The target is a NucA/NucB deoxyribonuclease domain-containing protein from Actinoplanes.

Target sequence: MECVIPDYEPPWDVNATNRPTFIRHMQSAEASGLRGFYPGGTPLTRLTDAGLRDQNGNTACPDRVNWPRPPGHSCDEYPFRSTHQGAFTGGGSGRTFDWCQITALPTGITGPNGYSSCMILAGENSSAGGLLNSFYINNRVIENDAFYTWVE

Starting minibinder sequence: MLSIEQTDQIIVLFFFHMSDLVAGMPEEKLEDIALGGFEYVKEKNISEINEENVFEMAKFSYKKMQEVNPNLKDAEDLLKKIAKSIVEEIKAQQ

Co-folded model of the target and the binder:
Amino acid sequence: MECVIPDYEPPWDVNATNRPTFIRHMQSAEASGLRGFYPGGTPLTRLTDAGLRDQNGNTACPDRVNWPRPPGHSCDEYPFRSTHQGAFTGGGSGRTFDWCQITALPTGITGPNGYSSCMILAGENSSAGGLLNSFYINNRVIENDAFYTWVE
Amino acid sequence: MLSIEQTDQIIVLFFFHMSDLVAGMPEEKLEDIALGGFEYVKEKNISEINEENVFEMAKFSYKKMQEVNPNLKDAEDLLKKIAKSIVEEIKAQQ
Repeated sequence: MECVIPDYEPPWDVNATNRPTFIRHMQSAEASGLRGFYPGGTPLTRLTDAGLRDQNGNTACPDRVNWPRPPGHSCDEYPFRSTHQGAFTGGGSGRTFDWCQITALPTGITGPNGYSSCMILAGENSSAGGLLNSFYINNRVIENDAFYTWVE
Repeated sequence: MLSIEQTDQIIVLFFFHMSDLVAGMPEEKLEDIALGGFEYVKEKNISEINEENVFEMAKFSYKKMQEVNPNLKDAEDLLKKIAKSIVEEIKAQQ
């Protein structure tokens, strides 16, 4: 195994002041025990295959026909679809949180296995995805590279 | 060149000002547009947060939105107002 040096890659540090509903979902996911949060023990690993990313996204966030979005909202998932720990490739069951406006998933679930879904403000969700992709490029996070998410 | 943090502040505020449009667009397309904003800053070596620079970034992003939805009309006057508002909002947060 190649050694993963925990502090070699900076964690993906998200700006809490710009994305309050995205940050709240990340905080809820962390508090529920999902993996990948700095400085926790198990990092996320980059997934680049487009088909598997689509399966991760569709598993956590079924399309608008099956899961209508509240006005101005879109469906966010954690771990991110661009990671092996995403909803399909990572396995496990879905969870949500009381404030997330998703009735199809249970609340109160804890532990590292699985994923969470949450309806958050669409602009926060989509711009966060752009920032994450910029992080991947700027830090050369290629297939199977490990990284953490850090919620400030 | 603008930092990643500075660029991100501009992009998030732009999406906020365009919230009705953003909510109606496919998420993957919006993520690509947001990433394109970081690439645009790098390509153009944008170095200051001012009305002129933010307006150019807004025009770039809006053009990408028009490629996703060709029914969107040119909005130069609106984009100028949004750029001014973004600059004011960022300076007010300092």

Nothing here is measured: all structures and effects on binding are computed predictions.

The first trial combines the binder substitutions A23E and E39R. A23 rests against target G72, while E39 only grazes target I137. Predicted engagement of the target wanes sharply. E23 hydrogen-bonds to target R64 and the G72 backbone, and R39 still grazes I137. These contacts do not explain the loss, and the starting design remains the current lead.

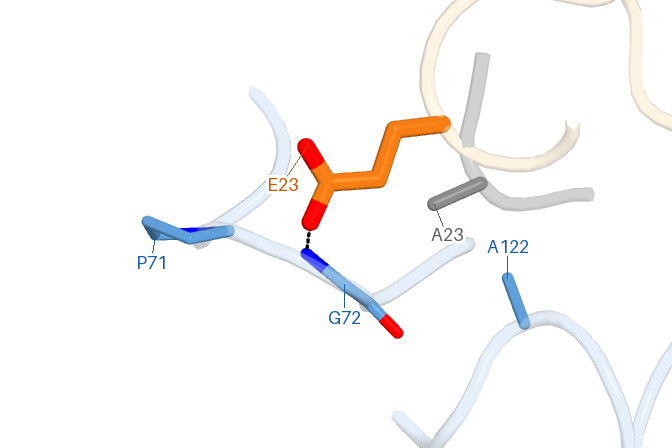
A23E beside target P71, G72 and A122, with the old side chain gray, the new one orange and target residues blue. Only one of the repeated predictions is pictured each time, with dashes for its possible hydrogen bonds; only those that persist from model to model count as bonds in the text.

V12G removes a first-helix side chain that lies against target N18. The prediction flags a large affinity loss, and the variant cannot be placed reliably on the target. Glycine offers no side-chain surface and favors helices poorly, either of which could be responsible.

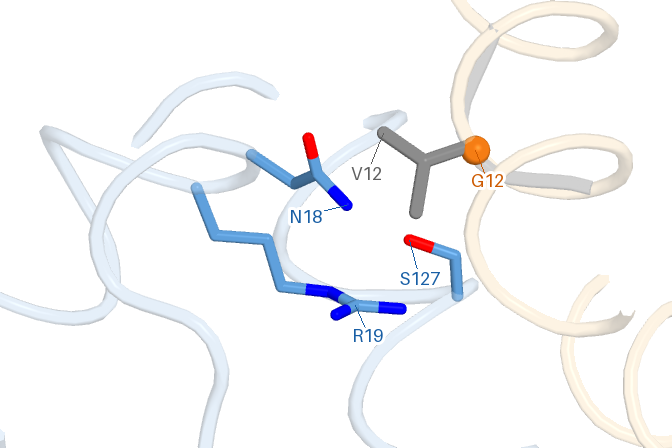
V12G overlaid on the earlier design's pose, with target N18, R19 and S127.

I11K replaces the neighboring isoleucine, which just brushes target S127. With this substitution, predicted affinity decreases steeply, and again no dependable binding mode emerges. So light a contact hardly accounts for this; a charge here may disturb nonpolar packing around the helix.

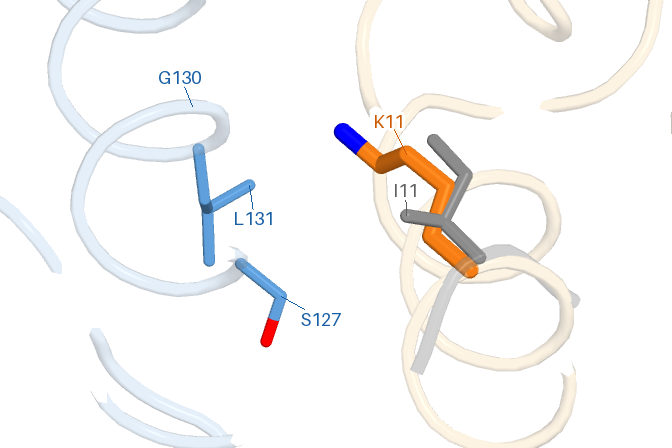
I11K overlaid on the earlier design's pose, with target S127, G130 and L131.

The next trial pairs F38Y with A92K. F38, in the second helix, lies against target L131 and S134, whereas A92 has no lasting target contact. The pair is predicted to destabilize the complex. Y38 hydrogen-bonds to target R19 and meets G130 and L131, while K92 stays clear. Binder D8, F15 and V22 lose packing against target L131, S127 and A122, respectively, so accommodating the hydroxyl may displace the first helix.

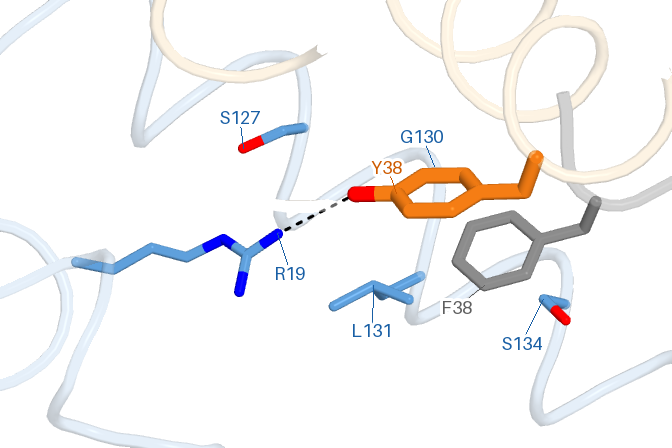
F38Y with target R19, S127, G130, L131 and S134.

S19Q and N69D alter a first-helix residue and a loop residue, neither in regular contact with the target. If we introduce both, the model gives tighter binding. Q19 just reaches target G72, L121 and A122, while D69 makes no lasting contact. Binder V12 gains packing against target R19 and S127, although binder E27 loses its hydrogen bond to the target C75 backbone. Glutamine's longer reach is a plausible cause, but it is not tested alone. This variant becomes the current lead.

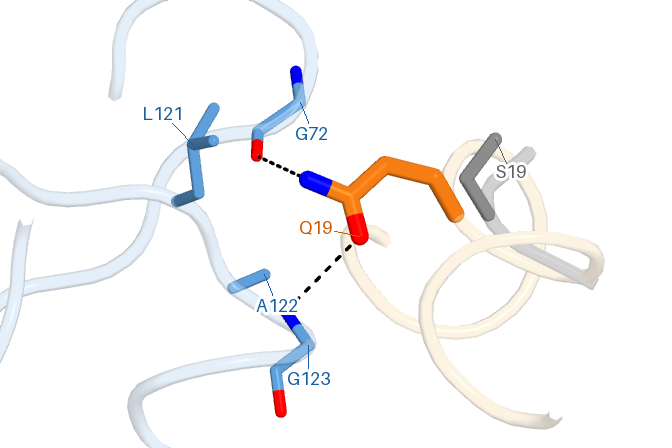
S19Q with target G72, L121, A122 and G123.

G24A and M25L lie where the first helix ends. G24 has no persistent target contact, and M25 skims target R64. Modelled engagement intensifies. Both new residues only skim R64, so contacts explain little; alanine may steady the end of the helix. Both substitutions pass into the current lead.

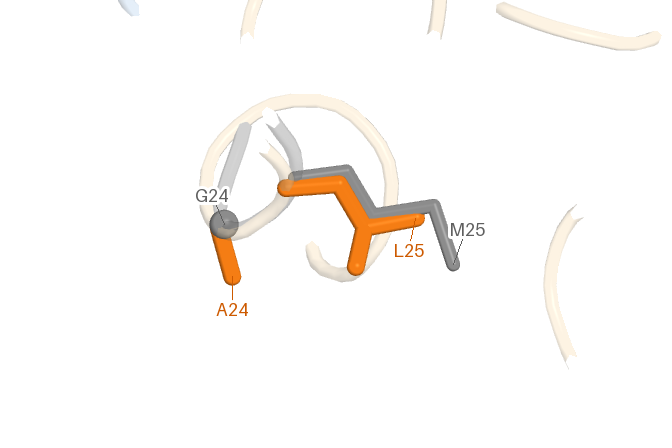
G24A and M25L, with no target residue near enough to be drawn.

A23Q is tried with L30H. In the current lead, A23 rests on target G72 and hydrogen-bonds through its backbone to target R64, while L30 lies against target S126. The model flags a large loss of affinity. Q23 keeps the backbone bond but trades G72 for target A122, and H30 hydrogen-bonds to S126. Binder F16 and E27 gain contacts, but binder V12 loses its hold on target N18, R19 and S127. Either substitution might tilt the first helix out of place.

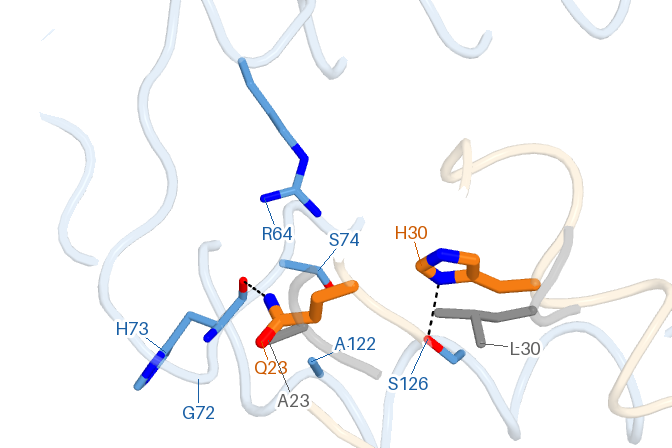
A23Q and L30H with target R64, G72, H73, S74, A122 and S126.

Next come L35D and E76D. L35 spreads across N133, S134 and I137 of a target helix, and E76 has no regular partner on the target. Affinity is expected to fall steeply. D35 retains only N133, D76 stays clear, and a new salt bridge from binder E27 to target R69 does not compensate. A short, charged side chain is probably a poor cover for the nonpolar I137.

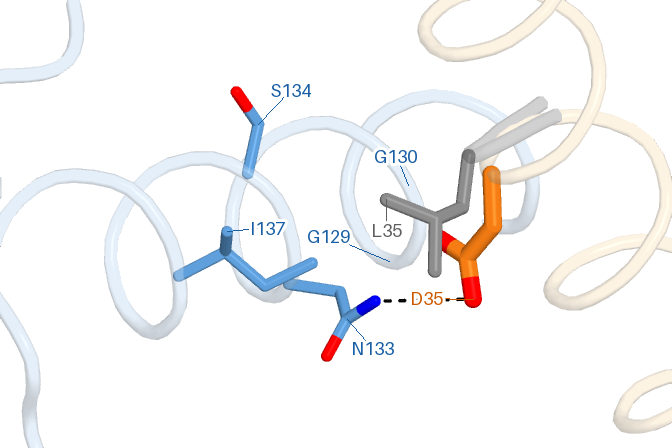
L35D with target G129, G130, N133, S134 and I137.

L35G changes the same leucine, together with L25M at the loop residue that skims target R64. The computed complex is strongly destabilized. M25 forms a backbone hydrogen bond to R64 and binder E27 pairs with target R69, but G35 merely grazes target G130, and binder V12 loses target R19. Both trials at position 35 give up packing against S134 and I137, the likeliest shared cause.

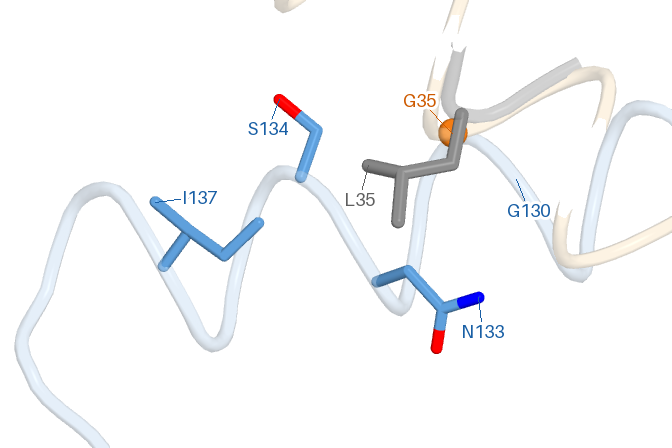
L35G with target G130, N133, S134 and I137.

L30G removes the second-helix side chain lying against target S126. With it, we see tighter predicted binding. G30 hardly meets S126, but binder Q19 now hydrogen-bonds to the backbone of target A122 and G123, and the backbone of binder L25 bonds to target R64. Removing bulk seems to let the neighboring parts of the binder settle closer. L30G joins the current lead.

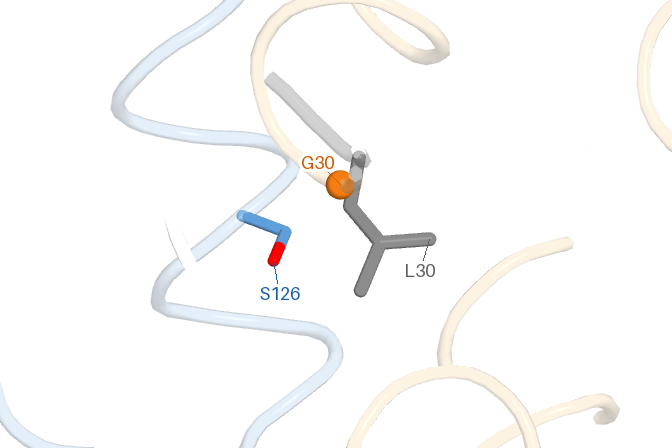
L30G with target S126.

A23L enlarges the alanine that rests on target G72 and bonds through its backbone to target R64. Predicted engagement wanes greatly. L23 keeps the backbone bond but loses G72, binder Q19 loses its new hydrogen bonds, and binder V22 leaves target A122. Gains from binder D8 to target N18 and binder E27 to target R81 do not offset this. Since glutamate and glutamine also appear here in poorer variants, the site probably has room only for a small residue.

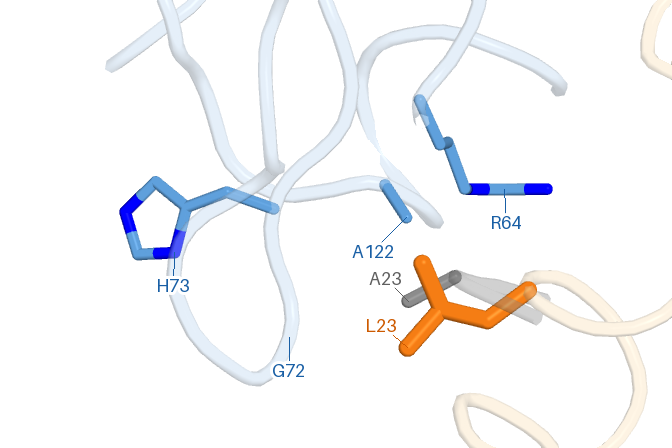
A23L with target R64, G72, H73 and A122.

E27Q neutralizes a glutamate that forms salt bridges with target R64 and R69, lies against S74 and hydrogen-bonds to the C75 backbone. The prediction flags essentially no change in affinity. Q27 makes only glancing contacts with target S74, C75, R81, N125 and S126, and binder Q93 loses a hydrogen bond to target N18. The salt bridges may contribute little once the cost of shedding water is paid. The current lead keeps E27.

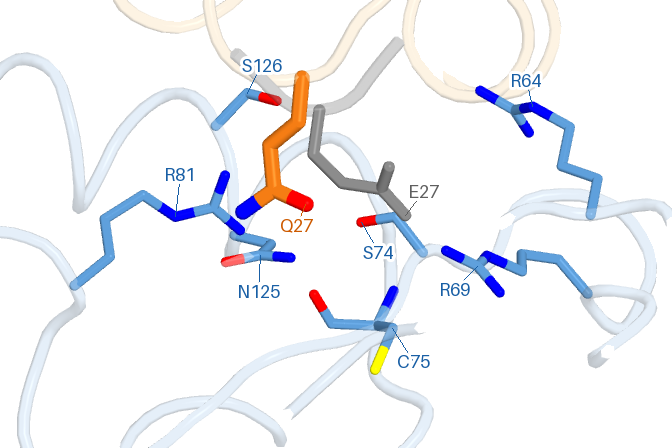
E27Q with target R64, R69, S74, C75, R81, N125 and S126.

E27N puts a shorter amide in place of the same glutamate. Computed affinity stays about where it was. N27 keeps the bond to the target C75 backbone without the salt bridges, and binder L25 loses its bond to target R64. The charge again appears dispensable, and the current lead stands.

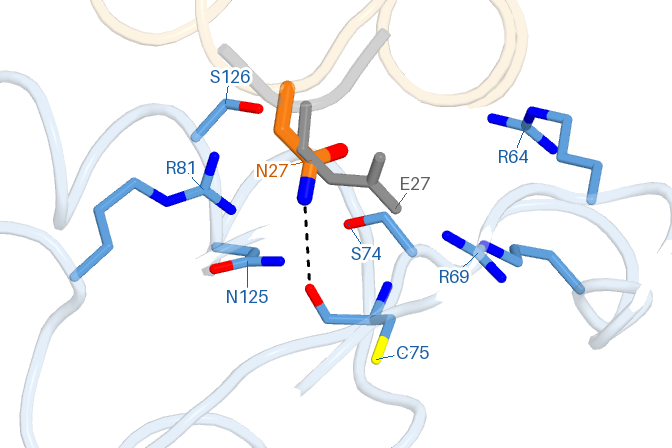
E27N with target R64, R69, S74, C75, R81, N125 and S126.

Q9L and E28Y change residues that brush target N18 and R81, respectively. The pair leaves the predicted stability of the complex about the same and is not adopted. L9 and Y28 brush the same partners, while binder Q93 loses its bond to N18. Both positions seem too peripheral for added nonpolar surface to matter.

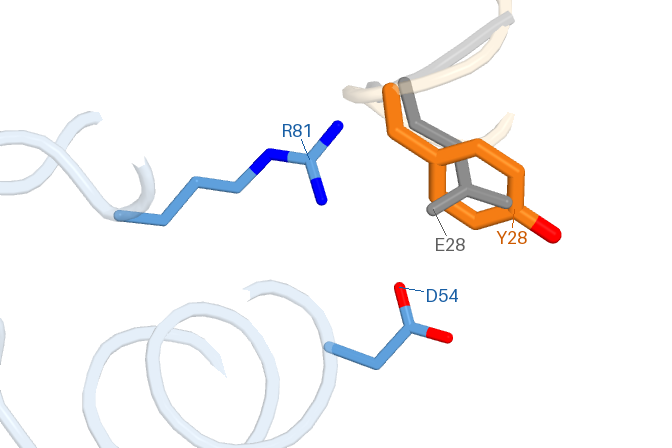
E28Y with target D54 and R81.

Q9S is combined with V12M. Q9 brushes target N18, and V12 nestles against target N18, R19 and S127. If we introduce these, modelled binding holds roughly steady. S9 grazes target T17, M12 preserves the valine's contacts, and binder Q93 again loses N18. Set beside V12G, this suggests that position 12 needs nonpolar bulk but accepts different shapes. The current lead is retained.

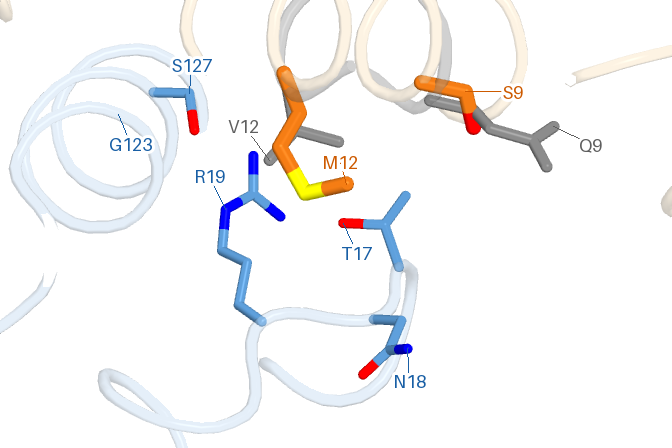
V12M and Q9S with target T17, N18, R19, G123 and S127.

L25M returns, now with E31S. The L25 backbone bonds to target R64, and E31 lies along target S126 and G129. Predicted engagement persists nearly unchanged, and neither substitution is kept. M25 preserves the backbone bond, while S31 meets G129 and hydrogen-bonds to the S126 backbone, perhaps making up for its smaller surface. Methionine's tolerance here further implicates L35G in the earlier pairing.

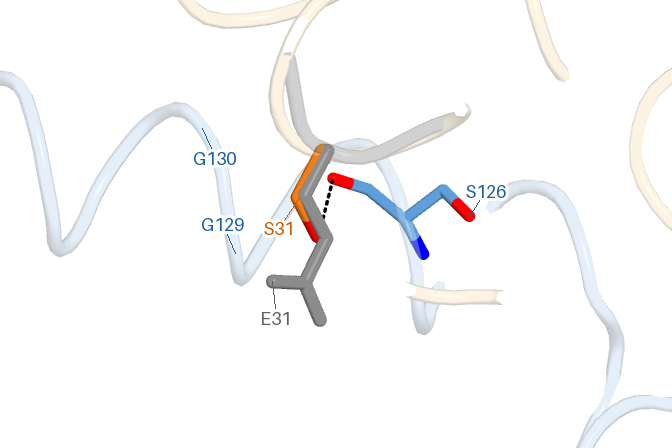
E31S with target S126, G129 and G130.

P26G and E28D alter residues that lightly touch target R64 and R81, respectively. The model flags little effect on affinity. G26 skims target R64 and S126, D28 forms a salt bridge with R81, and binder L25 loses its bond to R64. The gain and loss may cancel, or both may be minor. The current lead is unchanged.

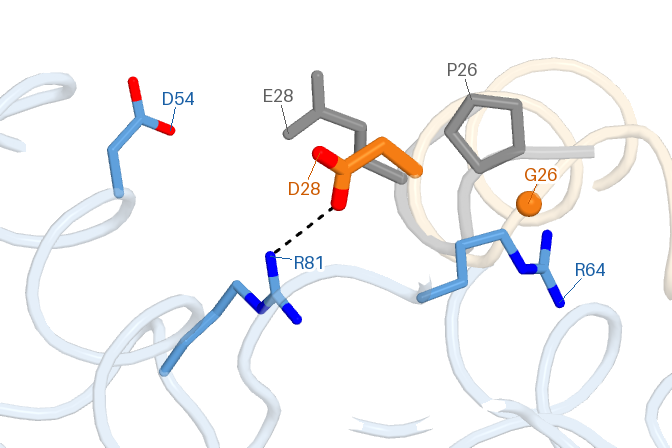
E28D and P26G with target D54, R64 and R81.

D8Q is paired with G30Q. D8 forms a salt bridge with target R19 and lies against L131, while G30 just meets target S126. Expected affinity decreases sharply, and the model finds no reliable placement for the variant. Losing the charge pair, restoring bulk at position 30, or both could be responsible.

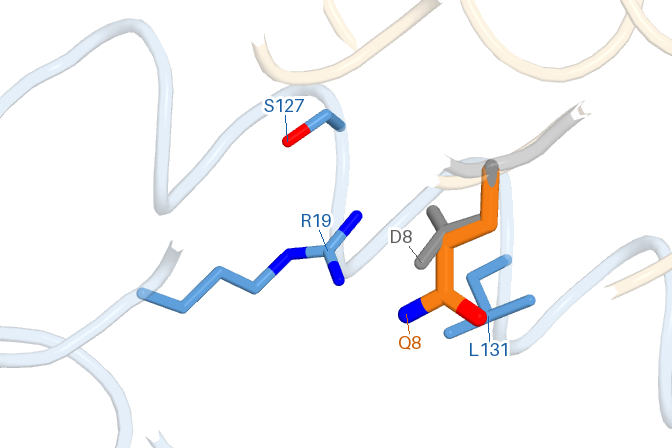
D8Q and its target neighbors R19, S127 and L131, with the variant overlaid on the earlier design's pose.

The best design overall carries S19Q, G24A, M25L, L30G and N69D. It is predicted to bind far better than the start, with a confidently modelled interface.

Final sequence: MLSIEQTDQIIVLFFFHMQDLVAALPEEKGEDIALGGFEYVKEKNISEINEENVFEMAKFSYKKMQEVDPNLKDAEDLLKKIAKSIVEEIKAQQ

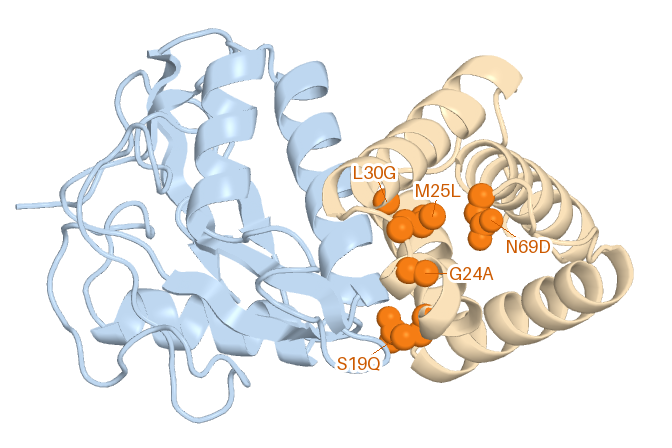
The whole final complex, with the target pale blue, the binder pale orange and side chains that differ from the start as orange spheres.

The predictions favor a binder whose first two helices fit closely along the target helix running from A122 to N138. Nonpolar binder side chains carry much of this interface: valine or methionine at 12 against target N18, R19 and S127, F15 against G123, S126 and S127, V22 against A122, L35 against N133, S134 and I137, and F38 against L131 and S134. Binder I11 is also worth keeping despite its light contact.

Close approach appears to need small binder residues, alanine at 23 and glycine at 30, with Q19 reaching the target backbone at A122 and G123. Binder D8, paired with target R19, is prudent to retain, although it is never changed alone. Binder positions 9, 25 to 28 and 31 tolerate the alternatives tried, and the salt bridges at 27 and 28 bring no evident predicted benefit.

The predictions argue against bulk at 23 or 30, glycine at 12 and lysine at 11, and, from paired substitutions only, against glycine or aspartate at 35 and tyrosine at 38. A new hydrogen bond seems a poor trade when it costs packing elsewhere.